The target is the UPF0122 protein DBX62_10290 from Clostridia, or possibly one domain of it. Its binding site is mostly helical, with leucines and aromatic side chains lying among charged and polar ones. The binder is a nanobody of 124 residues. All structures and binding effects described here are computed, so however plausible they seem, they are not measurements.

Target sequence: MDKRLRLGLLLDWYGALLTDRQRATLEQSLNEDCSLAEIAEREGVSRQAVRDAILRGEDQLEQYEAKLGFLARDMALIASINEMRKNSADEDMQKGLDALIERIEGNNGI

Starting nanobody: QVKLEESGGGLVQAGGSLRLSCAASERPSSRFLAAWFRQAPGAEREFVAVIAWSDGSTYYADSVKGRFTISRDNAKVTVYLQMNNLKREDTAVYFCAVIPGSGGRLFGRAYAYWGQGTQVTVSS

Backbone model:
Amino acid sequence: MDKRLRLGLLLDWYGALLTDRQRATLEQSLNEDCSLAEIAEREGVSRQAVRDAILRGEDQLEQYEAKLGFLARDMALIASINEMRKNSADEDMQKGLDALIERIEGNNGI
Amino acid sequence: QVKLEESGGGLVQAGGSLRLSCAASERPSSRFLAAWFRQAPGAEREFVAVIAWSDGSTYYADSVKGRFTISRDNAKVTVYLQMNNLKREDTAVYFCAVIPGSGGRLFGRAYAYWGQGTQVTVSS
């Protein structure tokens, strides 16, 4: 899984556990594709302070996932559903499994 | 909407213990996180502890690790925070929060449901 995609999904799960400032900084970097200079200007801090905040926030998200495992469980569930889909010749079953994946991804941002 | 009702705060001497409770009006989803945060006067709200409802996995802020224990009662949809060996720096308003696995995303962002807070004051 691409690193930016992974961290975006972790932010979707665990962003509420971060401080408002930490969350905003990561959202600008990960989801809005803002440069360090742009974020630093908006927040009134140095570019180095922004970089340090992003790295610490990314590490914090990975620590939450290491203990709580919500993203890994969702990925394993979707992988299992995809295997069922591949092994089914029943078009109605395949549509049902596709709808289930969409509910998981829509509800969790995955 | 999930409503959260906190209780158990109060005044306690340093070294003492308190147990906070947070009752949810309903389960927000089949999988969710329940967490405690705190906010001292003039400070930003900070994370204290979190429990994954489905399997009981926990994570603690370094400042409380070994002293605080988060737990849950699945039948009552209630999360607890046992606070032992309390210190003056633990003085804060404590908030519980619930982060639904399926219902926490509103308008493209994950949201927590928050309680109103309960005051914990640690005296020397």
């Amino acid at each position: 899984m691409d690193k930016r995609l992974r961290l975006g999904l972790l932010l979707d799960w665990y962003g509420a556990l971060l401080t408002d400032r930490q969350r905003a900084t990561l959202e600008q970097s990960l989801n809005e594709d803002c440069s360090l200079a742009e974020i630093a200007e908006r927040e009134g801090v140095s570019r180095q302070a922004v970089r340090d905040a992003i790295l610490r926030g990314e590490d914090q998200l990975e620590q939450y996932e290491a203990k709580l495992g919500f993203l890994a469980r969702d990925m394993a569930l979707i992988a299992s559903i995809n295997e069922m889909r591949k092994n089914s010749a029943d078009e109605d079953m395949q549509k049902g499994l596709d709808a289930l994946i969409e509910r998981i991804e829509g509800n969790n941002g995955i | 909407q999930v409503k959260l009702e906190e209780s158990g705060g109060g005044l306690v001497q340093a070294g003492g213990s308190l147990r906070l409770s947070c009752a949810a009006s309903e389960r927000p989803s089949s999988r969710f996180l329940a967490a405690w945060f705190r906010q001292a006067p003039g400070a930003e709200r900070e994370f204290v502890a979190v429990i994954a409802w489905s399997d009981g996995s926990t994570y603690y802020a370094d400042s409380v690790k070994g002293r605080f224990t988060i737990s849950r009662d699945n039948a009552k949809v209630t999360v607890y925070l046992q606070m032992n060996n309390l210190k003056r720096e633990d003085t804060a308003v404590y908030f519980c929060a619930v982060i639904p696995g399926s219902g926490g995303r509103l308008f493209g962002r994950a949201y927590a449901y928050w309680g109103q807070g309960t005051q914990v004051t640690v005296s020397s």

Numbering runs sequentially along each chain and follows no antibody scheme. At the start, the binder's Leu33 in CDR1 rests against target Tyr14, Leu68 and Phe70, while its Phe37, Phe47, Val50 and Ile99 gather around target Leu17. Binder Tyr59 in CDR2 lies along the target's helical stretch from Gln60 to Lys67. Salt bridges join binder Arg31, Asp55 and Arg109 to target Asp74, Arg73 and Glu27, respectively. Every swap is in the binder, and each mutant is built from, and compared with, the best design so far.

## Mutant 1: L33R

Put simply, L33R is predicted to make this binder stick far less tightly. Leucine fits against target Tyr14, Leu68 and Phe70, whereas the arginine mutant cannot be placed with confidence. A long, charged side chain is presumably costly to bury among these nonpolar groups. The starting design is kept.

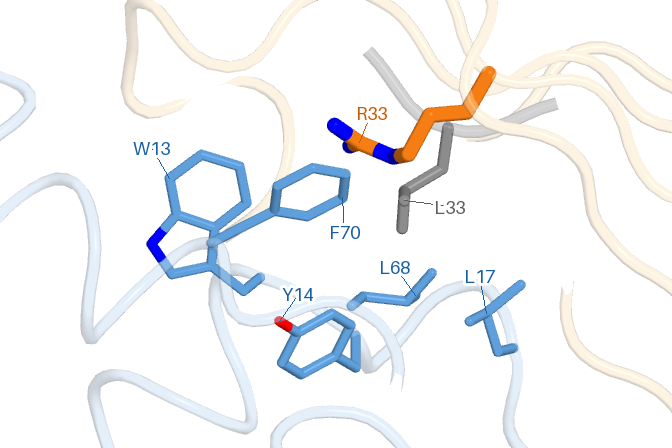
L33R is shown with the old side chain in gray, the new one in orange, and target Trp13, Tyr14, Leu17, Leu68 and Phe70 in blue. Throughout, dashed lines are the polar contacts of just the one model drawn; the description keeps to bonds found in a majority of the models.

## Mutant 2: L33I and Y59R

Owing to L33I and Y59R, the modelled complex weakens greatly, and both are dropped. Isoleucine moves the branch of residue 33 next to the backbone, and arginine replaces a tyrosine that hydrogen-bonds to target Gln60 and Gln63. No reliable pose emerges, and either swap could be responsible.

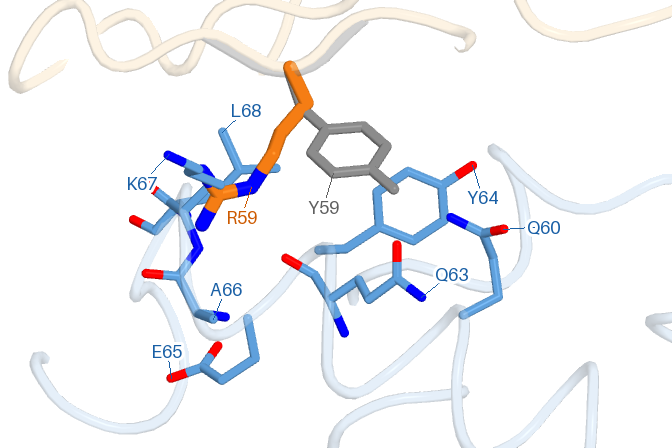
Y59R is shown near target Gln60, Gln63, Tyr64 and Lys67, with the mutant laid onto the earlier design's pose.

## Mutant 3: Y59L and S102L

The expected effect of Y59L with S102L is weaker binding. Leucine lacks both the hydroxyl of Tyr59 and the ring that lies against target Gln63, Tyr64 and Lys67. Ser102, in CDR3, only grazes target Asn107 and Asn108. The lost tyrosine seems the likelier cause, but the new pose is uncertain and the swaps are not separated. Neither is kept.

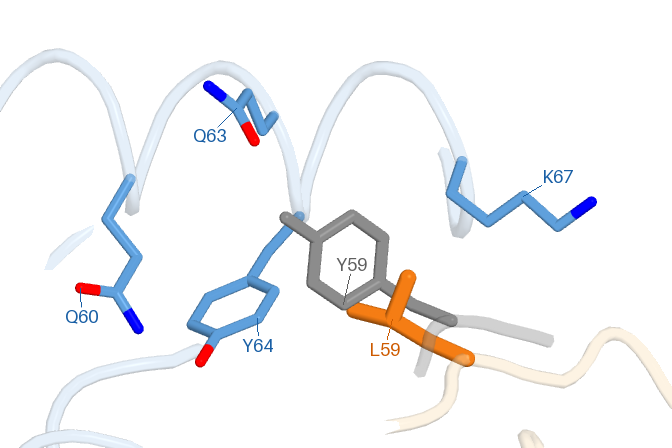
Y59L is shown beside target Gln60, Gln63, Tyr64 and Lys67.

## Mutant 4: L33T and G101Q

With L33T and G101Q, the predicted grip is looser than before. The small, polar threonine keeps only a faint contact with target Phe70, although Gln101 in CDR3 now leans on target Trp13. The binder shifts, parting its Phe37 from target Leu17 and its Ile99 from target Ala16. The new contacts apparently fail to repay these losses, and the starting design stands.

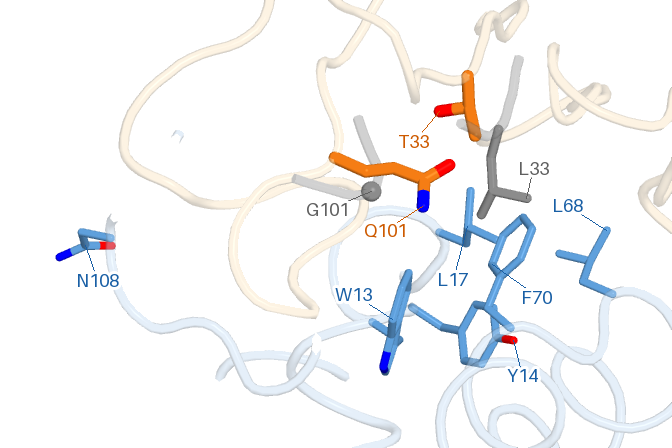
L33T and G101Q are shown with target Trp13, Tyr14, Leu17, Leu68, Phe70 and Asn108.

## Mutant 5: L33P and T58P

The mutant carrying L33P and T58P is predicted to bind far worse and is discarded. It gives up leucine's nonpolar contacts along with a CDR2 threonine that only brushes target Lys67 and Leu68. Proline restricts the backbone and removes an amide hydrogen, so either swap might distort the nanobody, though there is no dependable pose to show this.

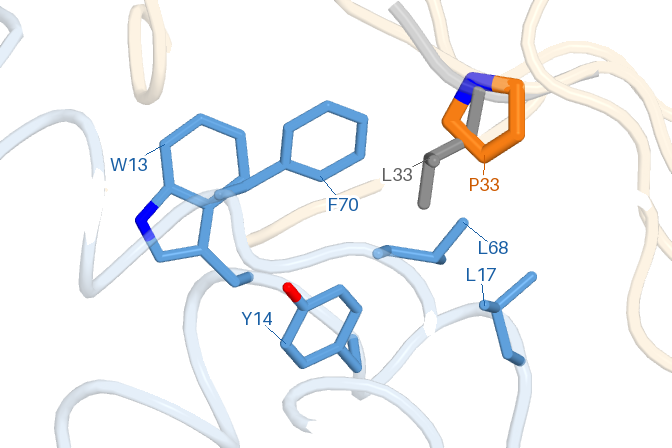
L33P is shown among target Trp13, Tyr14, Leu17, Leu68 and Phe70.

## Mutant 6: A52G

In short, A52G makes the binder stick more tightly in the prediction. Alanine's methyl group in CDR2 presses on target Phe70, whereas glycine hardly meets Phe70 or Leu68. Elsewhere, binder Leu106 gains a contact with target Leu5. Removing the methyl may let the neighbouring surfaces settle together more comfortably. This mutant becomes the best design so far.

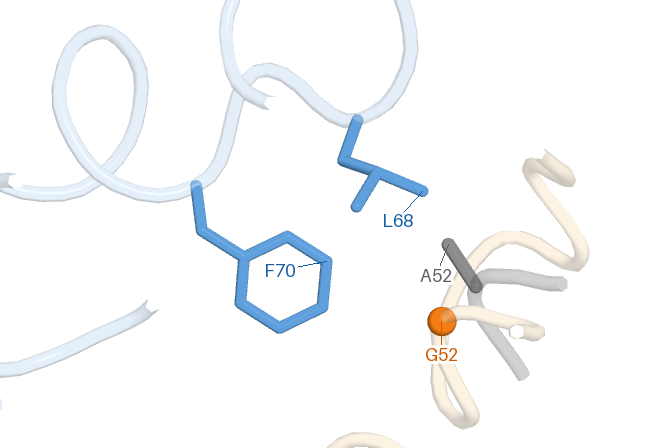
A52G is shown next to target Leu68 and Phe70.

## Mutant 7: G52R

Owing to G52R, the computed complex weakens. Arginine hydrogen-bonds to the backbone of target Leu68 and touches Phe70, but brings its positive charge close to target Arg73. Binder Val50 and Ser57 lose target Leu68, and binder Leu33 loses target Tyr14. Crowding and repulsion probably outweigh the new bond, so Gly52 stays.

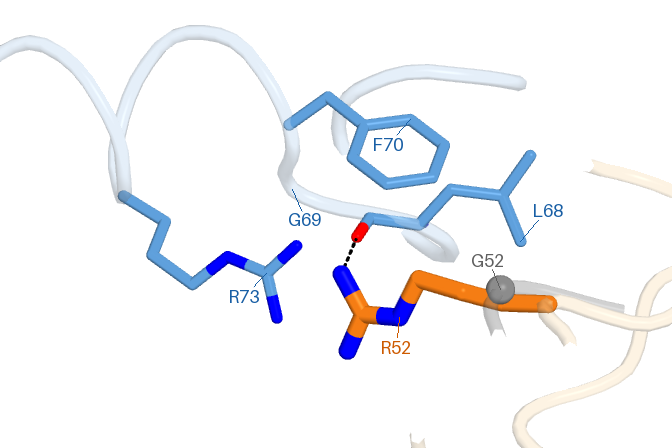
G52R is shown with target Leu68, Gly69, Phe70 and Arg73.

## Mutant 8: L33I and S102Y

The predicted effect of L33I with S102Y is that binding gets weaker. Leu33 touches target Trp13, Tyr14 and Phe70 in the best design so far; isoleucine keeps Phe70 but trades the other rings for target Leu17, which binder Ile99 no longer reaches. Tyr102, like the serine, scarcely meets the target. Disturbed nonpolar packing is a plausible cause, and neither swap is retained.

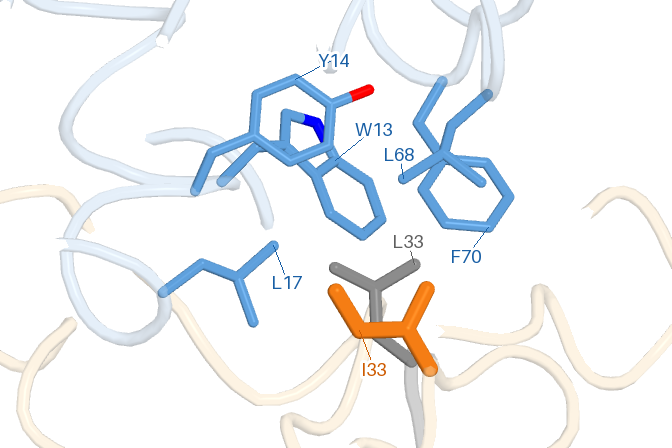
L33I is shown against target Trp13, Tyr14, Leu17, Leu68 and Phe70.

## Mutant 9: G52S and T58W

The modelled grip of the G52S and T58W mutant is looser, so it is set aside. Serine restores a contact with target Phe70 while binder Leu106 loses target Leu5, reversing the changes seen with A52G. Trp58, for all its bulk, only skims target Lys67 and Leu68. This fits a preference for no side chain at position 52, although the tryptophan may contribute.

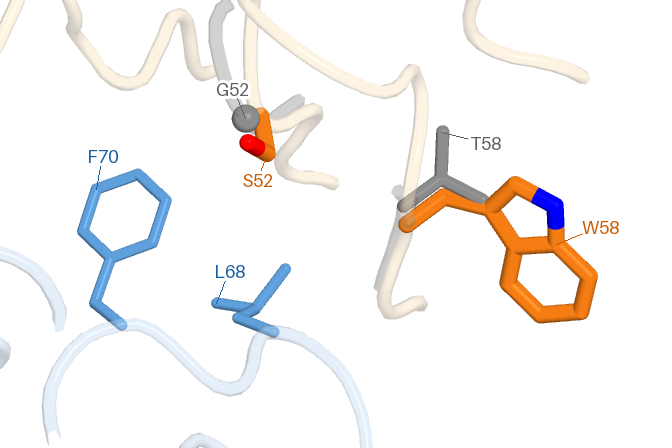
G52S and T58W are shown with target Leu68 and Phe70.

## Mutant 10: L33Q

The L33Q mutant binds far worse, according to the prediction. Leucine's contacts with target Trp13, Tyr14 and Phe70 give way to an arrangement too uncertain to interpret. Glutamine is close to leucine in size, which suggests that its polar amide is what suits this aromatic patch so poorly. Leu33 remains.

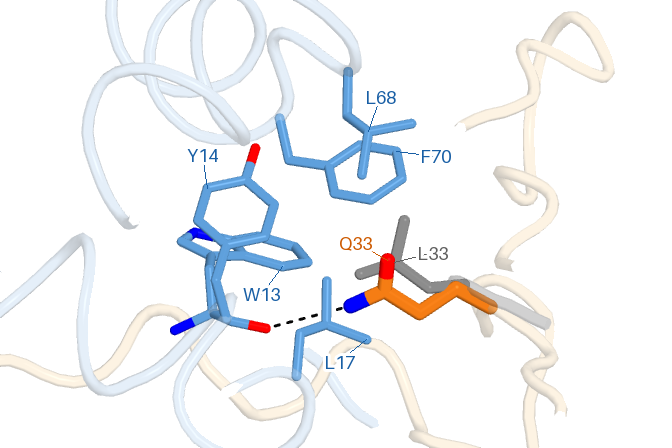
L33Q is shown amid target Trp13, Tyr14, Leu17, Leu68 and Phe70.

## Mutant 11: Y59N

Put simply, Y59N is expected to make the binder stick less tightly. Asparagine still touches target Tyr64 and Lys67, but the hydrogen bonds to Gln60 and Gln63 are gone. Binder Lys65 also comes near the like charge of target Lys67. Polarity without tyrosine's reach appears insufficient, and Tyr59 is kept.

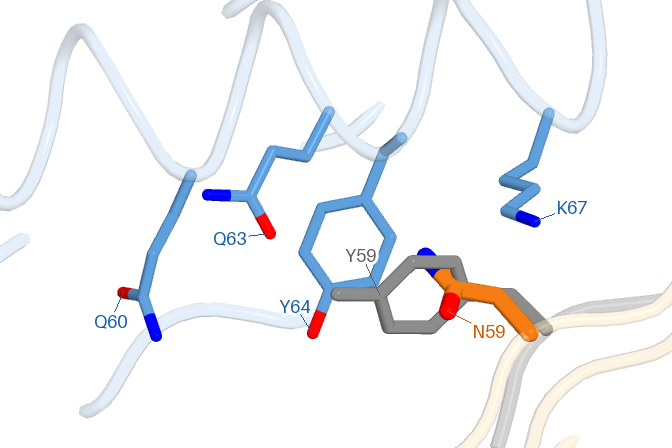
Y59N is shown alongside target Gln60, Gln63, Tyr64 and Lys67.

## Mutant 12: S57G and R105K

Owing to S57G and R105K, the modelled complex strengthens. Glycine gives up most of serine's contact with target Leu68, and Lys105 in CDR3, like the arginine before it, touches the target only lightly. The gains lie elsewhere: binder Arg31 hydrogen-bonds to the backbone of target Phe70, and binder Leu33 regains target Leu68, although binder Leu106 leaves target Leu5. CDR1 may be better seated, but neither swap can take the credit alone. Both enter the best design so far.

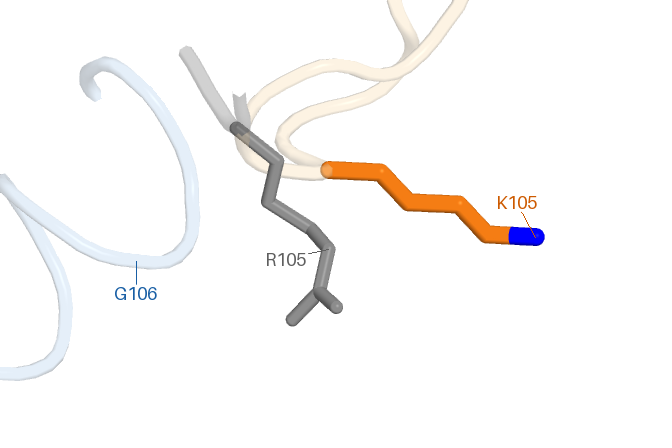
R105K is shown near target Gly106, with the old binder laid onto the new pose.

## Mutant 13: P100G and G101R

The computed effect of P100G with G101R is stronger binding. Both original CDR3 residues only graze target Trp13. Arg101 now lies against that ring and forms a salt bridge with target Asp74, while binder Leu106 settles on target Asp74, Leu77 and Ile78. In exchange, binder Arg31 leaves Trp13 and binder Ser102 loses its hold on target Asp12.

Arginine suits a spot where an aromatic ring adjoins an acid, and glycine may free the loop to place it there. Their separate shares are unknown, and both are carried forward.

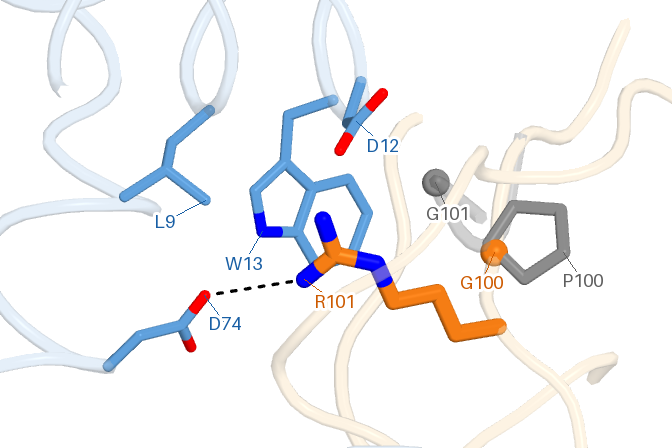
G101R and P100G are shown with target Leu9, Asp12, Trp13 and Asp74, with the old binder laid onto the new pose.

## Mutant 14: I99V and Y111S

With I99V and Y111S, the predicted grip loosens. Valine, one carbon smaller, keeps target Ala16 but loses Leu17. The pose shifts, and binder Leu106 comes away from target Asp74, Leu77 and Ile78. Binder residue 111 has no lasting target contact in either form, though it could influence the shape of CDR3. Both swaps are dropped.

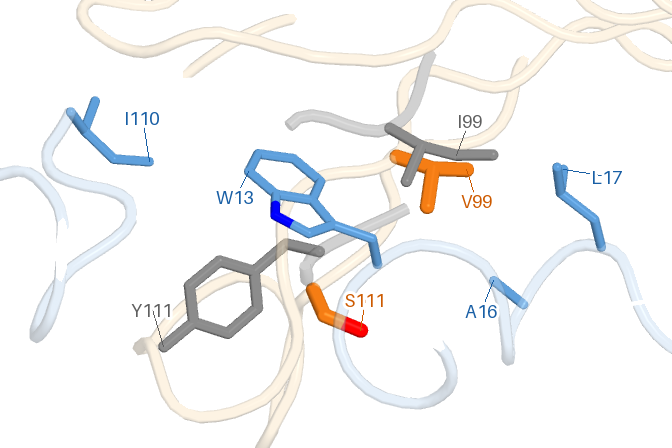
I99V and Y111S are shown with target Trp13, Ala16, Leu17 and Ile110.

## Mutant 15: L33M

The L33M mutant is predicted to bind about equally well. Methionine keeps target Tyr14 and Phe70, loses Leu68, and adds Trp13 and Leu17. A flexible, nonpolar chain seems to fill this patch about as well as leucine does. With no clear gain, the best design so far is unchanged.

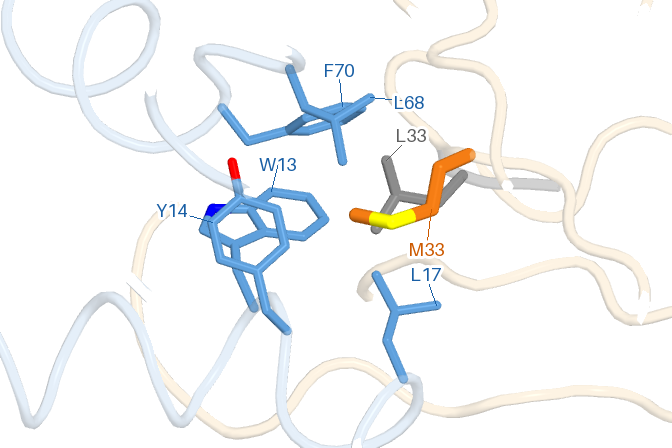
L33M is shown among target Trp13, Tyr14, Leu17, Leu68 and Phe70.

## Mutant 16: L33M and F107G

In short, L33M with F107G leaves the modelled binder sticking much as before. Methionine meets target Trp13, Tyr14 and Phe70, while glycine forfeits the phenylalanine's packing against target Leu9, Met75 and Glu105. Since L33M alone changes little, this CDR3 ring appears dispensable, which its contacts would not suggest. Neither swap is adopted.

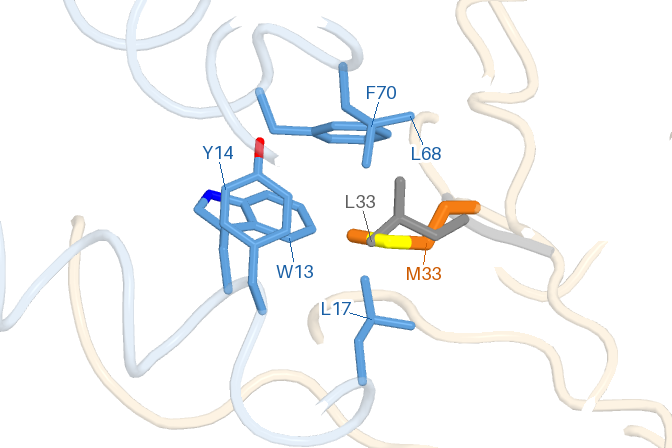
L33M is shown in this double mutant with target Trp13, Tyr14, Leu17, Leu68 and Phe70.

## Mutant 17: F32Y and I99V

Owing to F32Y and I99V, the predicted complex weakens sharply, and the pair is discarded. Residue 32 in CDR1 stays at the fringe of the interface, while valine again falls short of target Leu17. Binder Leu33 gains target Trp13, but binder Arg31 loses target Phe70. The recurring gap at Leu17 casts suspicion on valine without isolating it.

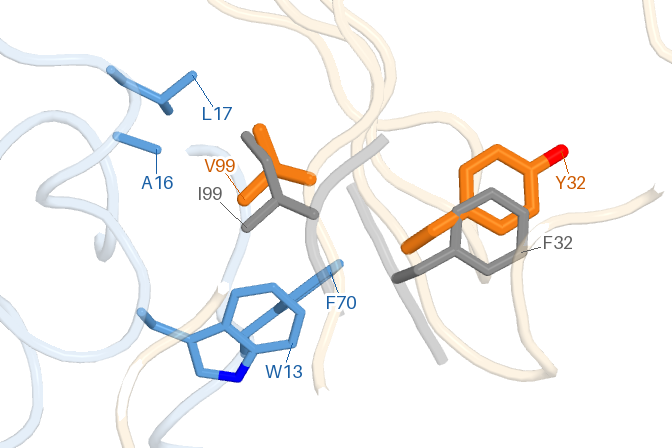
I99V and F32Y are shown with target Trp13, Ala16, Leu17 and Phe70.

## Mutant 18: I99V

The expected effect of I99V alone is far weaker binding. Valine once more holds target Ala16 without Leu17. The binder shifts, breaking the salt bridge from its Arg101 to target Asp74 and the contacts of its Arg31 and Leu106 with target Phe70 and Leu77. A backbone hydrogen bond from binder Ala110 to target Arg23 does not compensate. Isoleucine's extra carbon probably helps anchor CDR3 on Leu17, and Ile99 stays.

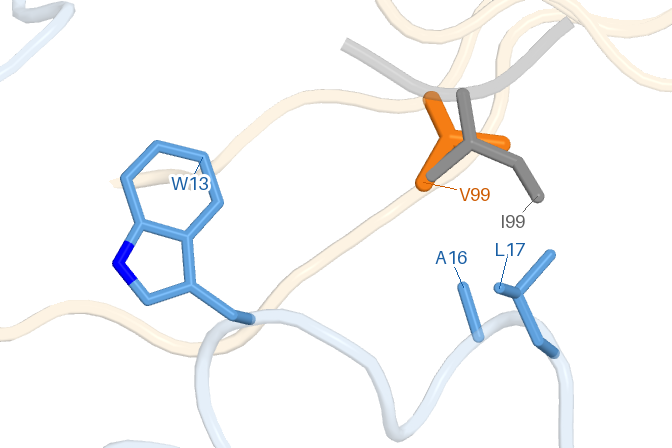
I99V is shown beside target Trp13, Ala16 and Leu17.

## The final design

The best design overall is mutant 13, which carries A52G, S57G, P100G, G101R and R105K and is predicted to bind far better than the starting nanobody. Its interface is modelled with confidence.

Final sequence: QVKLEESGGGLVQAGGSLRLSCAASERPSSRFLAAWFRQAPGAEREFVAVIGWSDGGTYYADSVKGRFTISRDNAKVTVYLQMNNLKREDTAVYFCAVIGRSGGKLFGRAYAYWGQGTQVTVSS

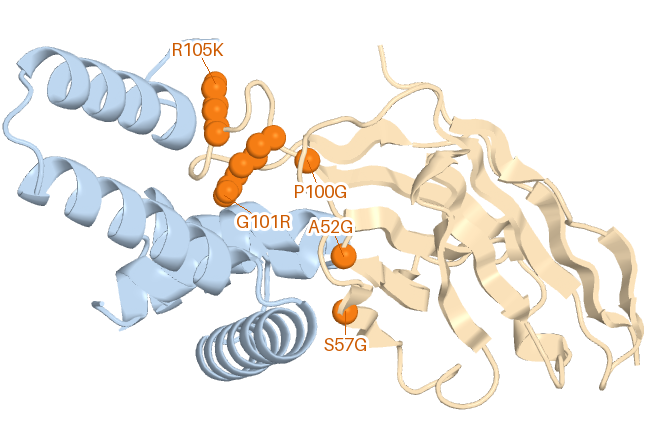
The whole final complex is shown with the target in pale blue, the binder in pale orange, and the side chains that differ from the start as orange spheres.

## What this target wants

The predictions favor a closely fitted nonpolar core. Binder position 33 does best with leucine or methionine against target Tyr14 and Phe70. Position 99 calls for isoleucine, which joins binder Phe37, Phe47 and Val50 around target Leu17. At position 59, tyrosine supplies both a ring for packing and hydrogen bonds to target Gln60 and Gln63.

Around this core, the predictions favor glycine at binder position 52, Gly57 together with Lys105, and Gly100 together with Arg101. In that setting Arg101 engages target Trp13 and Asp74, and binder Leu106 reaches target Leu77 and Ile78.

They disfavor charged or polar residues at position 33, the shorter valine at 99, the replacements tried for Tyr59, and prolines introduced together at 33 and 58. Side chains at position 52 are also best avoided, including a positive one next to target Arg73, even though they add contacts of their own.